# Substitutions in a minibinder against a DUF1697 protein

The target was a DUF1697 domain-containing protein from Pseudomonadota.

Target sequence: MATWIVLFRGVGGATLLPVKPLAAALTEAGFDSVRTYINTGNVVLKSSGTSEKIIKRIAPIVLEQFDFAKEILIASAAEWNRLVAENPFPDAVTTPTKLHAYLMKQRPDDKAIEALRAKADGPDEFEIRGRVLYYHTPQGISNARLFPKIERTLGVAATARNWNSVLKLQALAAAS

Starting binder sequence: MKYYVYYPAEYNFVLIYDENGKSLQEIEVFTEQALNSKEDIVEAIKDKDPKMAEKLKVSDDFELLDFEEYVEKIIDR

This is the structural model for those sequences.
């Protein structure tokens, strides 16, 4: 039985995923040690089975109970530990709101990555390790012109968390 | 003064721009509540940036953007 970090893409505005009812629904469905972190669609839980089977169990629950039909991204605690360890921007961790990790559904093809690099300008930088994109924005996300273009240019479903959230999710997964 | 506000909730930020699309502030928020109104935004940021919270609170011209509006009015303007 492994610990999993489950990220719901695009929570906010018209898309609501209330954290207490979500945790209750997943617990009732038989997932163990369900914890949530703030309202941005972050769940840590224990389950046997593959990531694919876990998503297959979660998706109909959140669709039926919360009308949530957007992408669900998932990583094991071991994958999340590697994500933290493989951060190519170690100096950026002291400004953690300026460093984001995108968990992608799969690694984009090389042509899509090249298209994204062609759009990158200024001081912002990104690097890809496996199916994780690290995005460092020294002038903040509000000044990052690439920010809204990442997913559509890469052509893969992805969701991002700033480094504070990345580390908090790592800690929650370790505490289970 | 016109304020454009974008709240990409999964990113834990409130992003605030002037009428010309210039970044005024970005504020990390940690909330379990949905933010769907000016009042929600003001409450969410007031401890981190009370000066900006007051400016938004008294503003007559405030627009909370969805993703497509954010791209249209801020990124691709």
């Amino acid at each position: 039985m492994a610990t999993w970090i489950v990220l719901f893409r695009g929570v906010g505005g018209a898309t609501l995923l209330p954290v207490k009812p979500l945790a209750a629904a997943l617990t009732e469905a038989g997932f163990d040690s369900v914890r949530t972190y703030i309202n941005t669609g972050n769940v840590v839980l224990k389950s046997s089975g593959t990531s694919e089977k876990i998503i297959k169990r979660i998706a109909p629950i959140v669709l039926e109970q919360f009308d949530f039909a957007k992408e669900i991204l998932i990583a094991s605690a071991a994958e999340w530990n590697r994500l933290v360890a493989e951060n190519p921007f170690p100096d950026a961790v002291t400004t953690p709101t300026k460093l984001h990790a995108y968990l992608m559904k799969q690694r984009p093809d090389d042509k899509a990555i090249e298209a994204l690099r062609a759009k990158a300008d200024g001081p912002d930088e990104f690097e890809i390790r496996g199916r994780v994109l690290y995005y460092h924005t020294p002038q903040g996300i509000s000044n990052a012109r690439l920010f809204p273009k990442i997913e559509r240019t890469l052509g893969v479903a992805a969701t991002a968390r700033n480094w504070n959230s990345v580390l908090k999710l790592q800690a929650l997964a370790a505490a289970s | 003064m016109k304020y454009y506000v974008y709240y990409p909730a999964e990113y834990n930020f409130v992003l605030i721009y002037d009428e010309n699309g210039k970044s005024l502030q970005e504020i990390e928020v940690f909330t379990e509540q949905a933010l769907n109104s000016k009042e929600d935004i003001v409450e969410a940021i007031k401890d981190k940036d009370p000066k900006m919270a007051e400016k938004l609170k008294v503003s007559d011209d405030f627009e909370l953007l969805d993703f497509e509006e954010y791209v249209e009015k801020i990124i691709d303007r």

All structures and outcomes described here were predicted by a model, and none came from an experiment.

## Variant 1

Leucine went in place of Phe13, which sat on the binder's second strand against target Thr97 and Ile141. The calculation favored the variant, making it the incumbent, the best design so far. Leucine kept both contacts, and binder Glu10 gained a hydrogen bond to the backbone of target Ala160, though other hydrogen bonds were lost. A smaller hydrophobic side chain may have let the neighboring loop settle better.

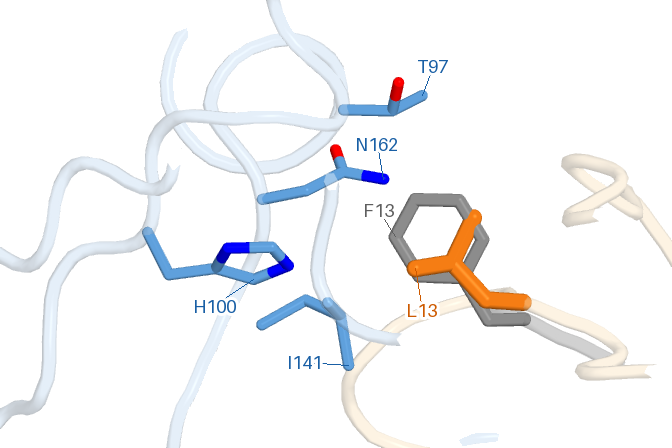
Leucine (orange) in place of binder Phe13 (gray), with target Thr97, His100, Ile141 and Asn162 in blue. The close-ups each come from a single predicted structure, whose polar contacts are dashed; the text follows the consensus of the predictions, so the two can differ.

## Variant 2

Two binder loops received tyrosine in place of Glu10 and phenylalanine in place of Thr31. Glu10 had hydrogen-bonded to target Gly10, Thr159 and Ala160, and the Thr31 backbone to target Asn39. This variant was predicted to bind far more weakly. Phe31 retained a backbone bond, whereas Tyr10 traded the glutamate's network for a bond to target Glu151, plausibly the costlier change.

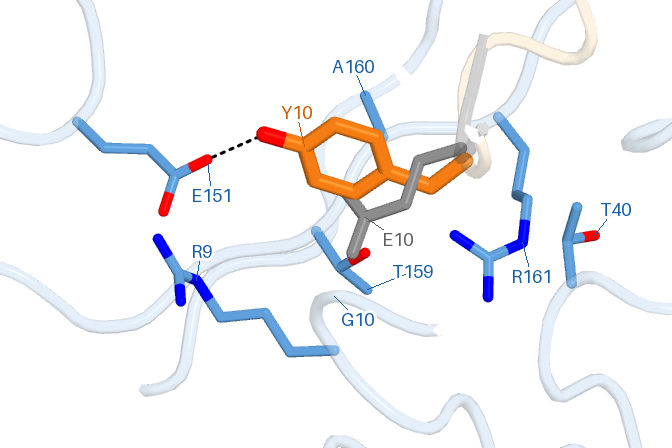
Tyrosine in place of binder Glu10, with target Gly10, Glu151, Thr159 and Ala160.

## Variant 3

Threonine was tried in place of binder Leu13, which rested on target Thr97 and Ile141. Predicted binding was essentially unchanged, and the incumbent stayed. Thr13 made no lasting contact with the target, suggesting that shedding phenylalanine's bulk had mattered more than the packing leucine supplied.

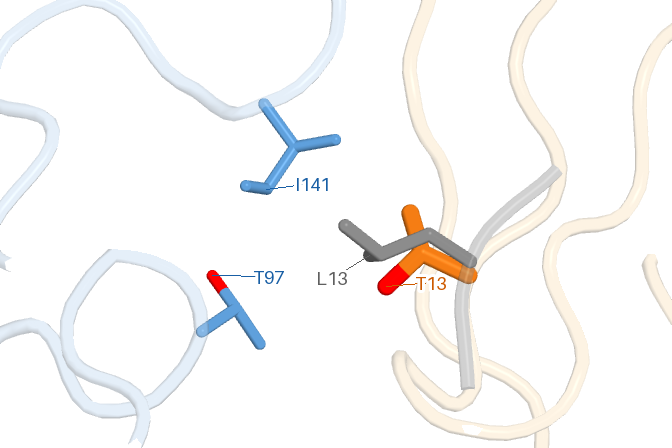
Threonine in place of binder Leu13, with target Thr97 and Ile141.

## Variant 4

This variant combined phenylalanine in place of Leu15, glutamate in place of Lys55 and phenylalanine in place of Ile75. Leu15, on the second strand, had touched target Ile141, Ser142 and Phe147; Lys55, on the second helix, had no stable partner; Ile75, on the third, had met target Pro148. The calculation strongly disfavored it. Phe15 kept the same neighbors and Phe75 added target Arg145, but binder Glu10 lost its bond to target Ala160. The larger rings may have disturbed the binder's seating.

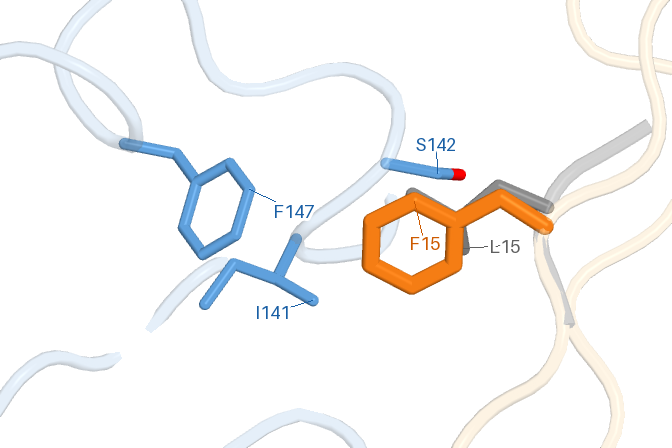
Phenylalanine in place of binder Leu15, with target Ile141, Ser142 and Phe147.

## Variant 5

Histidine went in place of Ala34, a binder loop residue lying against target Leu16. The variant was expected to bind about as well as the incumbent and was not kept. His34 additionally reached target Asn39 and hydrogen-bonded to the target's Leu17 backbone, gains perhaps offset by the cost of stripping water from a polar ring.

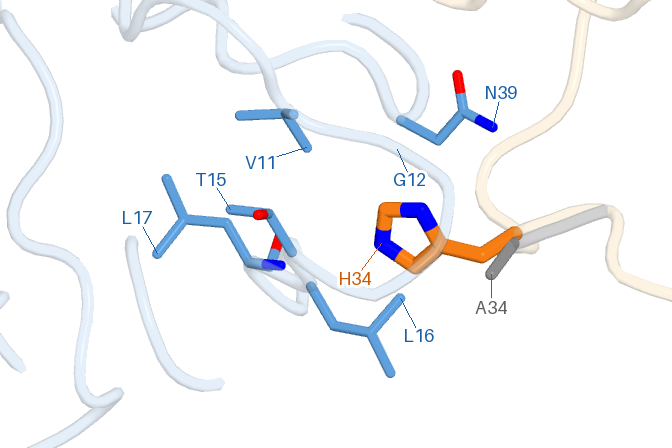
Histidine in place of binder Ala34, with target Leu16, Leu17 and Asn39.

## Variant 6

Phenylalanine returned in place of Leu13, alongside serine in place of Glu28 on the third strand. Both old residues had touched target Thr97; Leu13 also met target Ile141, and Glu28 hydrogen-bonded to target Asn162 and Asn164. A much weaker binder was predicted. Phe13 kept leucine's partners, but the short serine reached neither asparagine. The setback exceeded the first variant's gain, suggesting that those bonds mattered.

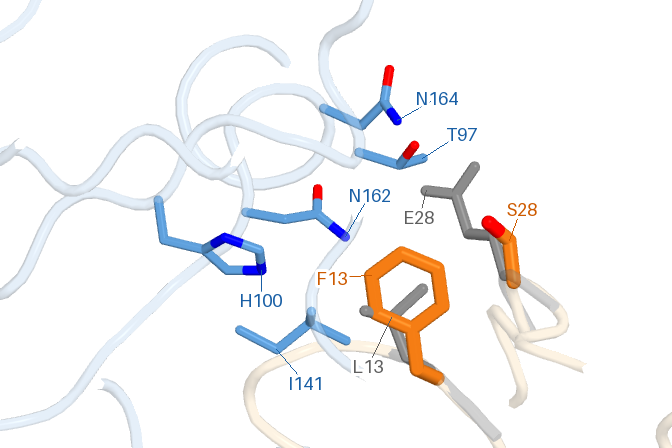
Phenylalanine and serine in place of binder Leu13 and Glu28, with target Thr97, Ile141, Asn162 and Asn164.

## Variant 7

The binder's third helix took leucine in place of Phe67 and phenylalanine in place of Ile75, both former neighbors of target Pro148. The pair was heavily disfavored by the calculation. Leu67 lost touch with the target, while Phe75 spread onto target Ala144 and Arg145. Those additions apparently could not replace the original fit around the proline.

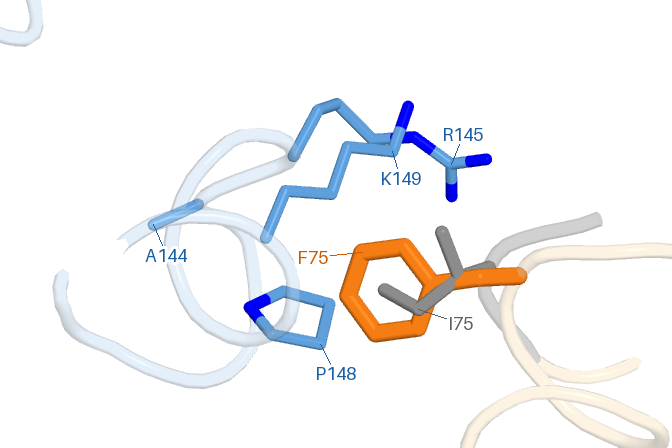
Phenylalanine in place of binder Ile75, with target Ala144, Arg145 and Pro148.

## Variant 8

Histidine went in place of Tyr17, glutamine in place of Glu26 and isoleucine in place of Val71. The strand residues Tyr17 and Glu26 had hydrogen-bonded to target Ser142, while helical Val71 grazed target Pro148. The variant was predicted to bind more weakly. Ile71 packed against the proline, but His17 lost the bond to the serine's backbone and Gln26 the bond to its side chain. These polar losses probably outweighed the added packing.

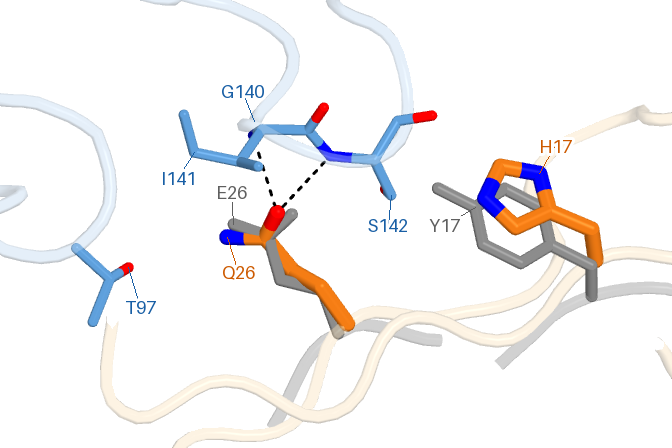
Glutamine and histidine in place of binder Glu26 and Tyr17, with target Gly140, Ile141 and Ser142.

## Variant 9

Tyrosine was tried in place of binder Ile75, which leaned on target Pro148. The calculation disfavored it. Tyr75 kept that contact and hydrogen-bonded to target Arg145 and Lys149, yet binder Leu15 parted from target Phe147, and binder Glu32 from target Ile38. Accommodating a ring here may have cost packing elsewhere.

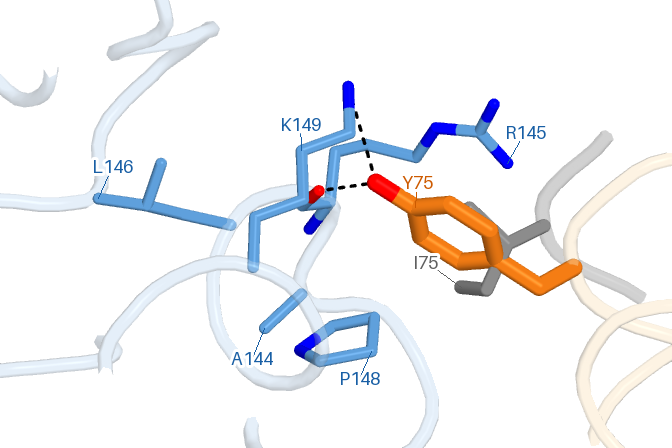
Tyrosine in place of binder Ile75, with target Arg145, Pro148 and Lys149.

## Variant 10

The binder's loops received valine in place of Pro8 and tryptophan in place of Ala34, which had touched target Phe147 and Leu16, respectively. This was expected to be a weaker binder. Both contacts survived and Trp34 added target Val11 and Gly12, but binder Glu10 lost its bond to target Ala160. Either losing proline's rigidity or adding tryptophan's bulk could have shifted the glutamate's loop.

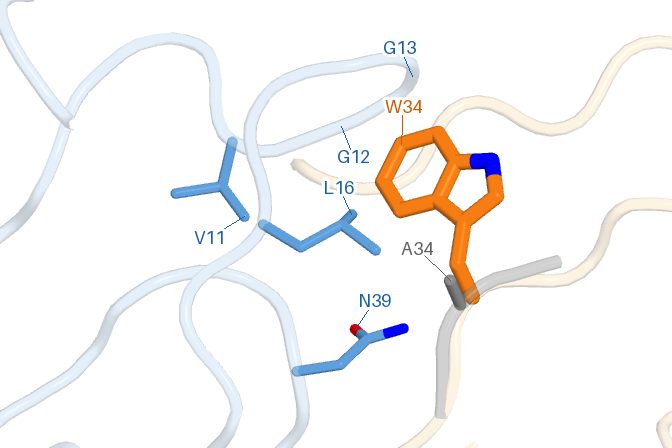
Tryptophan in place of binder Ala34, with target Val11, Gly12 and Leu16.

## Variant 11

One binder loop took aspartate in place of Glu32 and methionine in place of Leu35. Glu32 had lain against target Val19 and Ile38; Leu35 had no consistent partner. Predicted to bind more tightly, the variant became the incumbent. Asp32 only brushed target Asn39, and Met35 target Gly13, which hardly explained the gain. New packing of binder Tyr7, Ala9 and Glu10 against target Gly13, Gly12 and Gly10 hinted at an indirect effect.

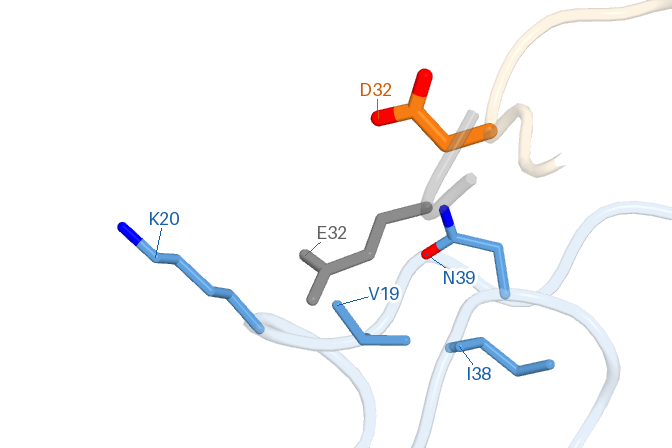
Aspartate in place of binder Glu32, with target Val19, Ile38 and Asn39.

## Variant 12

Arginine went in place of Glu10, the partner of target Gly10, Thr159 and Ala160, and serine in place of Tyr70, which reached target Phe147 from the third helix. The calculation disfavored this by a wide margin. Arg10 formed a salt bridge with target Glu151 but lost the glutamate's hydrogen bonds, and Ser70 lost contact. Complementary charge apparently could not cover the combined losses.

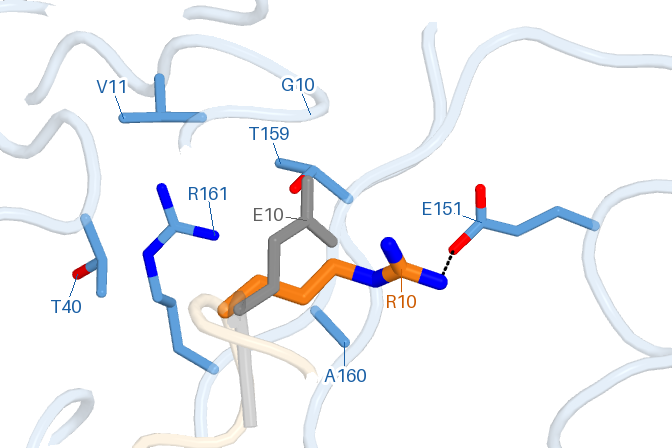
Arginine in place of binder Glu10, with target Gly10, Glu151, Thr159 and Ala160.

## Variant 13

Glutamate was tried in place of binder Leu15, which nestled against target Ile141, Ser142 and Phe147. Far weaker binding was predicted. Glu15 retained only the serine, and binder Tyr6 and Pro8 also came away from target Phe147. A carboxylate was probably too costly to bury against this hydrophobic patch.

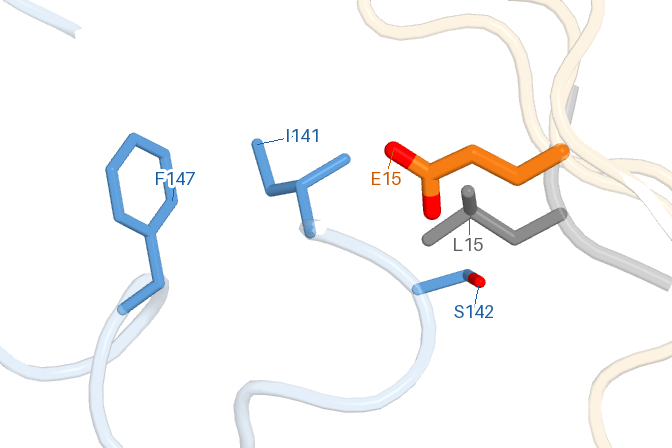
Glutamate in place of binder Leu15, with target Ile141, Ser142 and Phe147.

## Variant 14

This variant carried glutamate in place of Asp32, glycine in place of Ala34 and glutamate in place of Val58. Asp32 had grazed target Asn39, and Ala34 target Gly13 and Leu16, while Val58, on the second helix, lacked a regular partner. The calculation was indifferent, so the incumbent stood. Glu32 packed against target Val19 and Asn39, with little change at the other two positions, suggesting that aspartate was not essential.

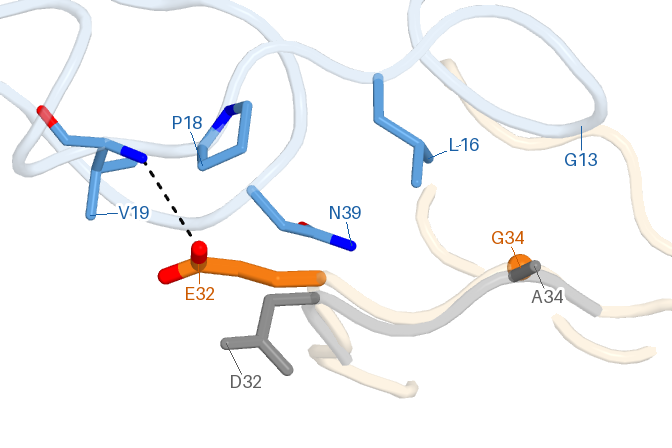
Glutamate and glycine in place of binder Asp32 and Ala34, with target Gly13, Leu16, Val19 and Asn39.

## Variant 15

Phenylalanine went in place of Glu10, histidine in place of Tyr17 and leucine in place of Ala34. Glu10 had bonded to target Gly10, Thr159 and Ala160, and Tyr17 to target Ser142, while Ala34 skimmed target Leu16. The result was expected to be a much weaker binder. Phe10, His17 and Leu34 lay against target Ala160, Ser142 and Leu16, respectively, but made no hydrogen bonds, a likely source of the penalty.

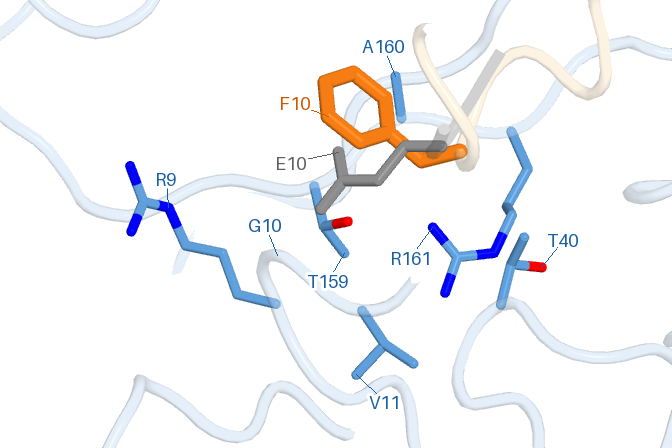
Phenylalanine in place of binder Glu10, with target Gly10, Thr159 and Ala160.

## Variant 16

Leucine in place of Glu10 accompanied histidine in place of Tyr17 and tryptophan in place of Ile75. The first two old residues had made the hydrogen bonds just described, and Ile75 had touched target Pro148. The variant was sharply disfavored by the calculation. Trp75 spread across target Ser142 through Arg145, but Leu10 made only glancing contacts and His17 lacked tyrosine's hydrogen bond. Broader packing again seemed a poor exchange for specific polar contacts.

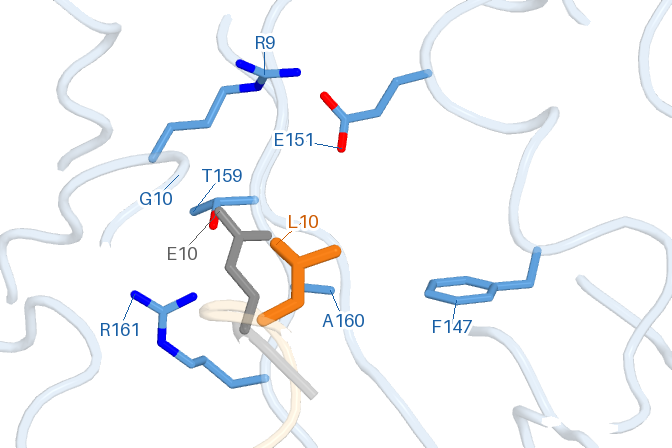
Leucine in place of binder Glu10, with target Gly10, Thr159, Ala160 and Arg161.

## Variant 17

The binder's loops took isoleucine in place of Tyr11, isoleucine in place of Phe30 and asparagine in place of Gln33. Tyr11 had sat among target His100, Tyr102, Ile141, Phe147 and Ala160; Phe30 had touched target Ile38; Gln33 had no persistent contact. Tighter binding was predicted, and the variant became the incumbent. Ile11 gave up target Tyr102 but added packing with target Arg161 and a backbone hydrogen bond to target Asn162. Ile30 made only light contact, and the Asn33 backbone bonded to target Asn39. Smaller side chains may have let the backbone approach, though no substitution could be credited alone.

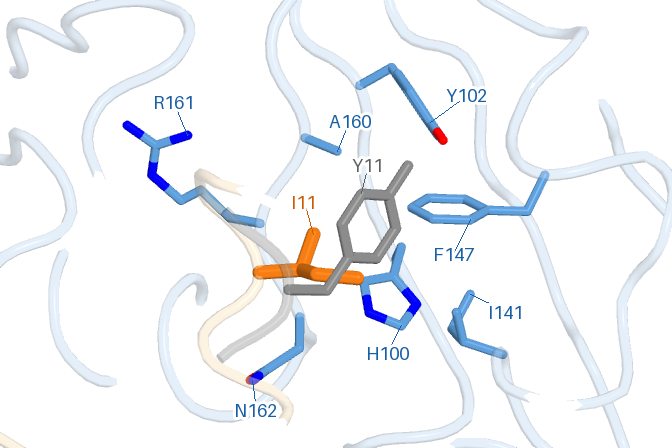
Isoleucine in place of binder Tyr11, with target His100, Tyr102, Ile141, Phe147, Ala160 and Asn162.

## The best design and what the predictions favored

Variant 17 was the best overall, predicted to bind far more tightly than the starting design. It carried Leu13 from variant 1, Asp32 and Met35 from variant 11, and its own Ile11, Ile30 and Asn33.

Final binder sequence: MKYYVYYPAEINLVLIYDENGKSLQEIEVITDNAMNSKEDIVEAIKDKDPKMAEKLKVSDDFELLDFEEYVEKIIDR

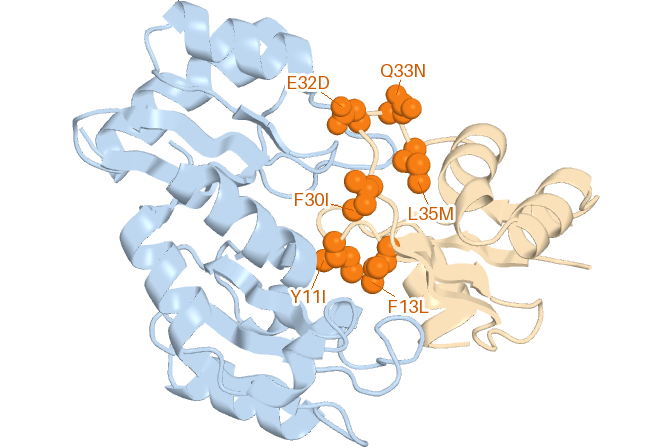
The final complex, with the target pale blue, the binder pale orange and side chains that differ from the start as orange spheres.

The predictions favored moderately sized aliphatic side chains at binder positions 11, 13 and 15, facing the target surface around Ile141 and Phe147, although position 13 also tolerated threonine. Binder Phe67, Tyr70 and Ile75 supplied hydrophobic packing around target Pro148.

Around this core, the favored designs kept specific hydrogen bonds: binder Glu10 to target Gly10, Thr159 and Ala160, despite the target's nearby Glu151; binder Tyr17 and Glu26 to target Ser142; and binder Glu28 to target Asn162 and Asn164. These binder residues were only replaced alongside others, so their individual importance remained an inference. The best design also held target Asn39 through the backbone of binder positions 31 and 33.

The calculations argued against a negative charge at binder position 15, aromatic rings at 75, and giving up the glutamate at 10. Overall, they favored compact packing with intact hydrogen bonds over larger side chains that merely touched more of the target.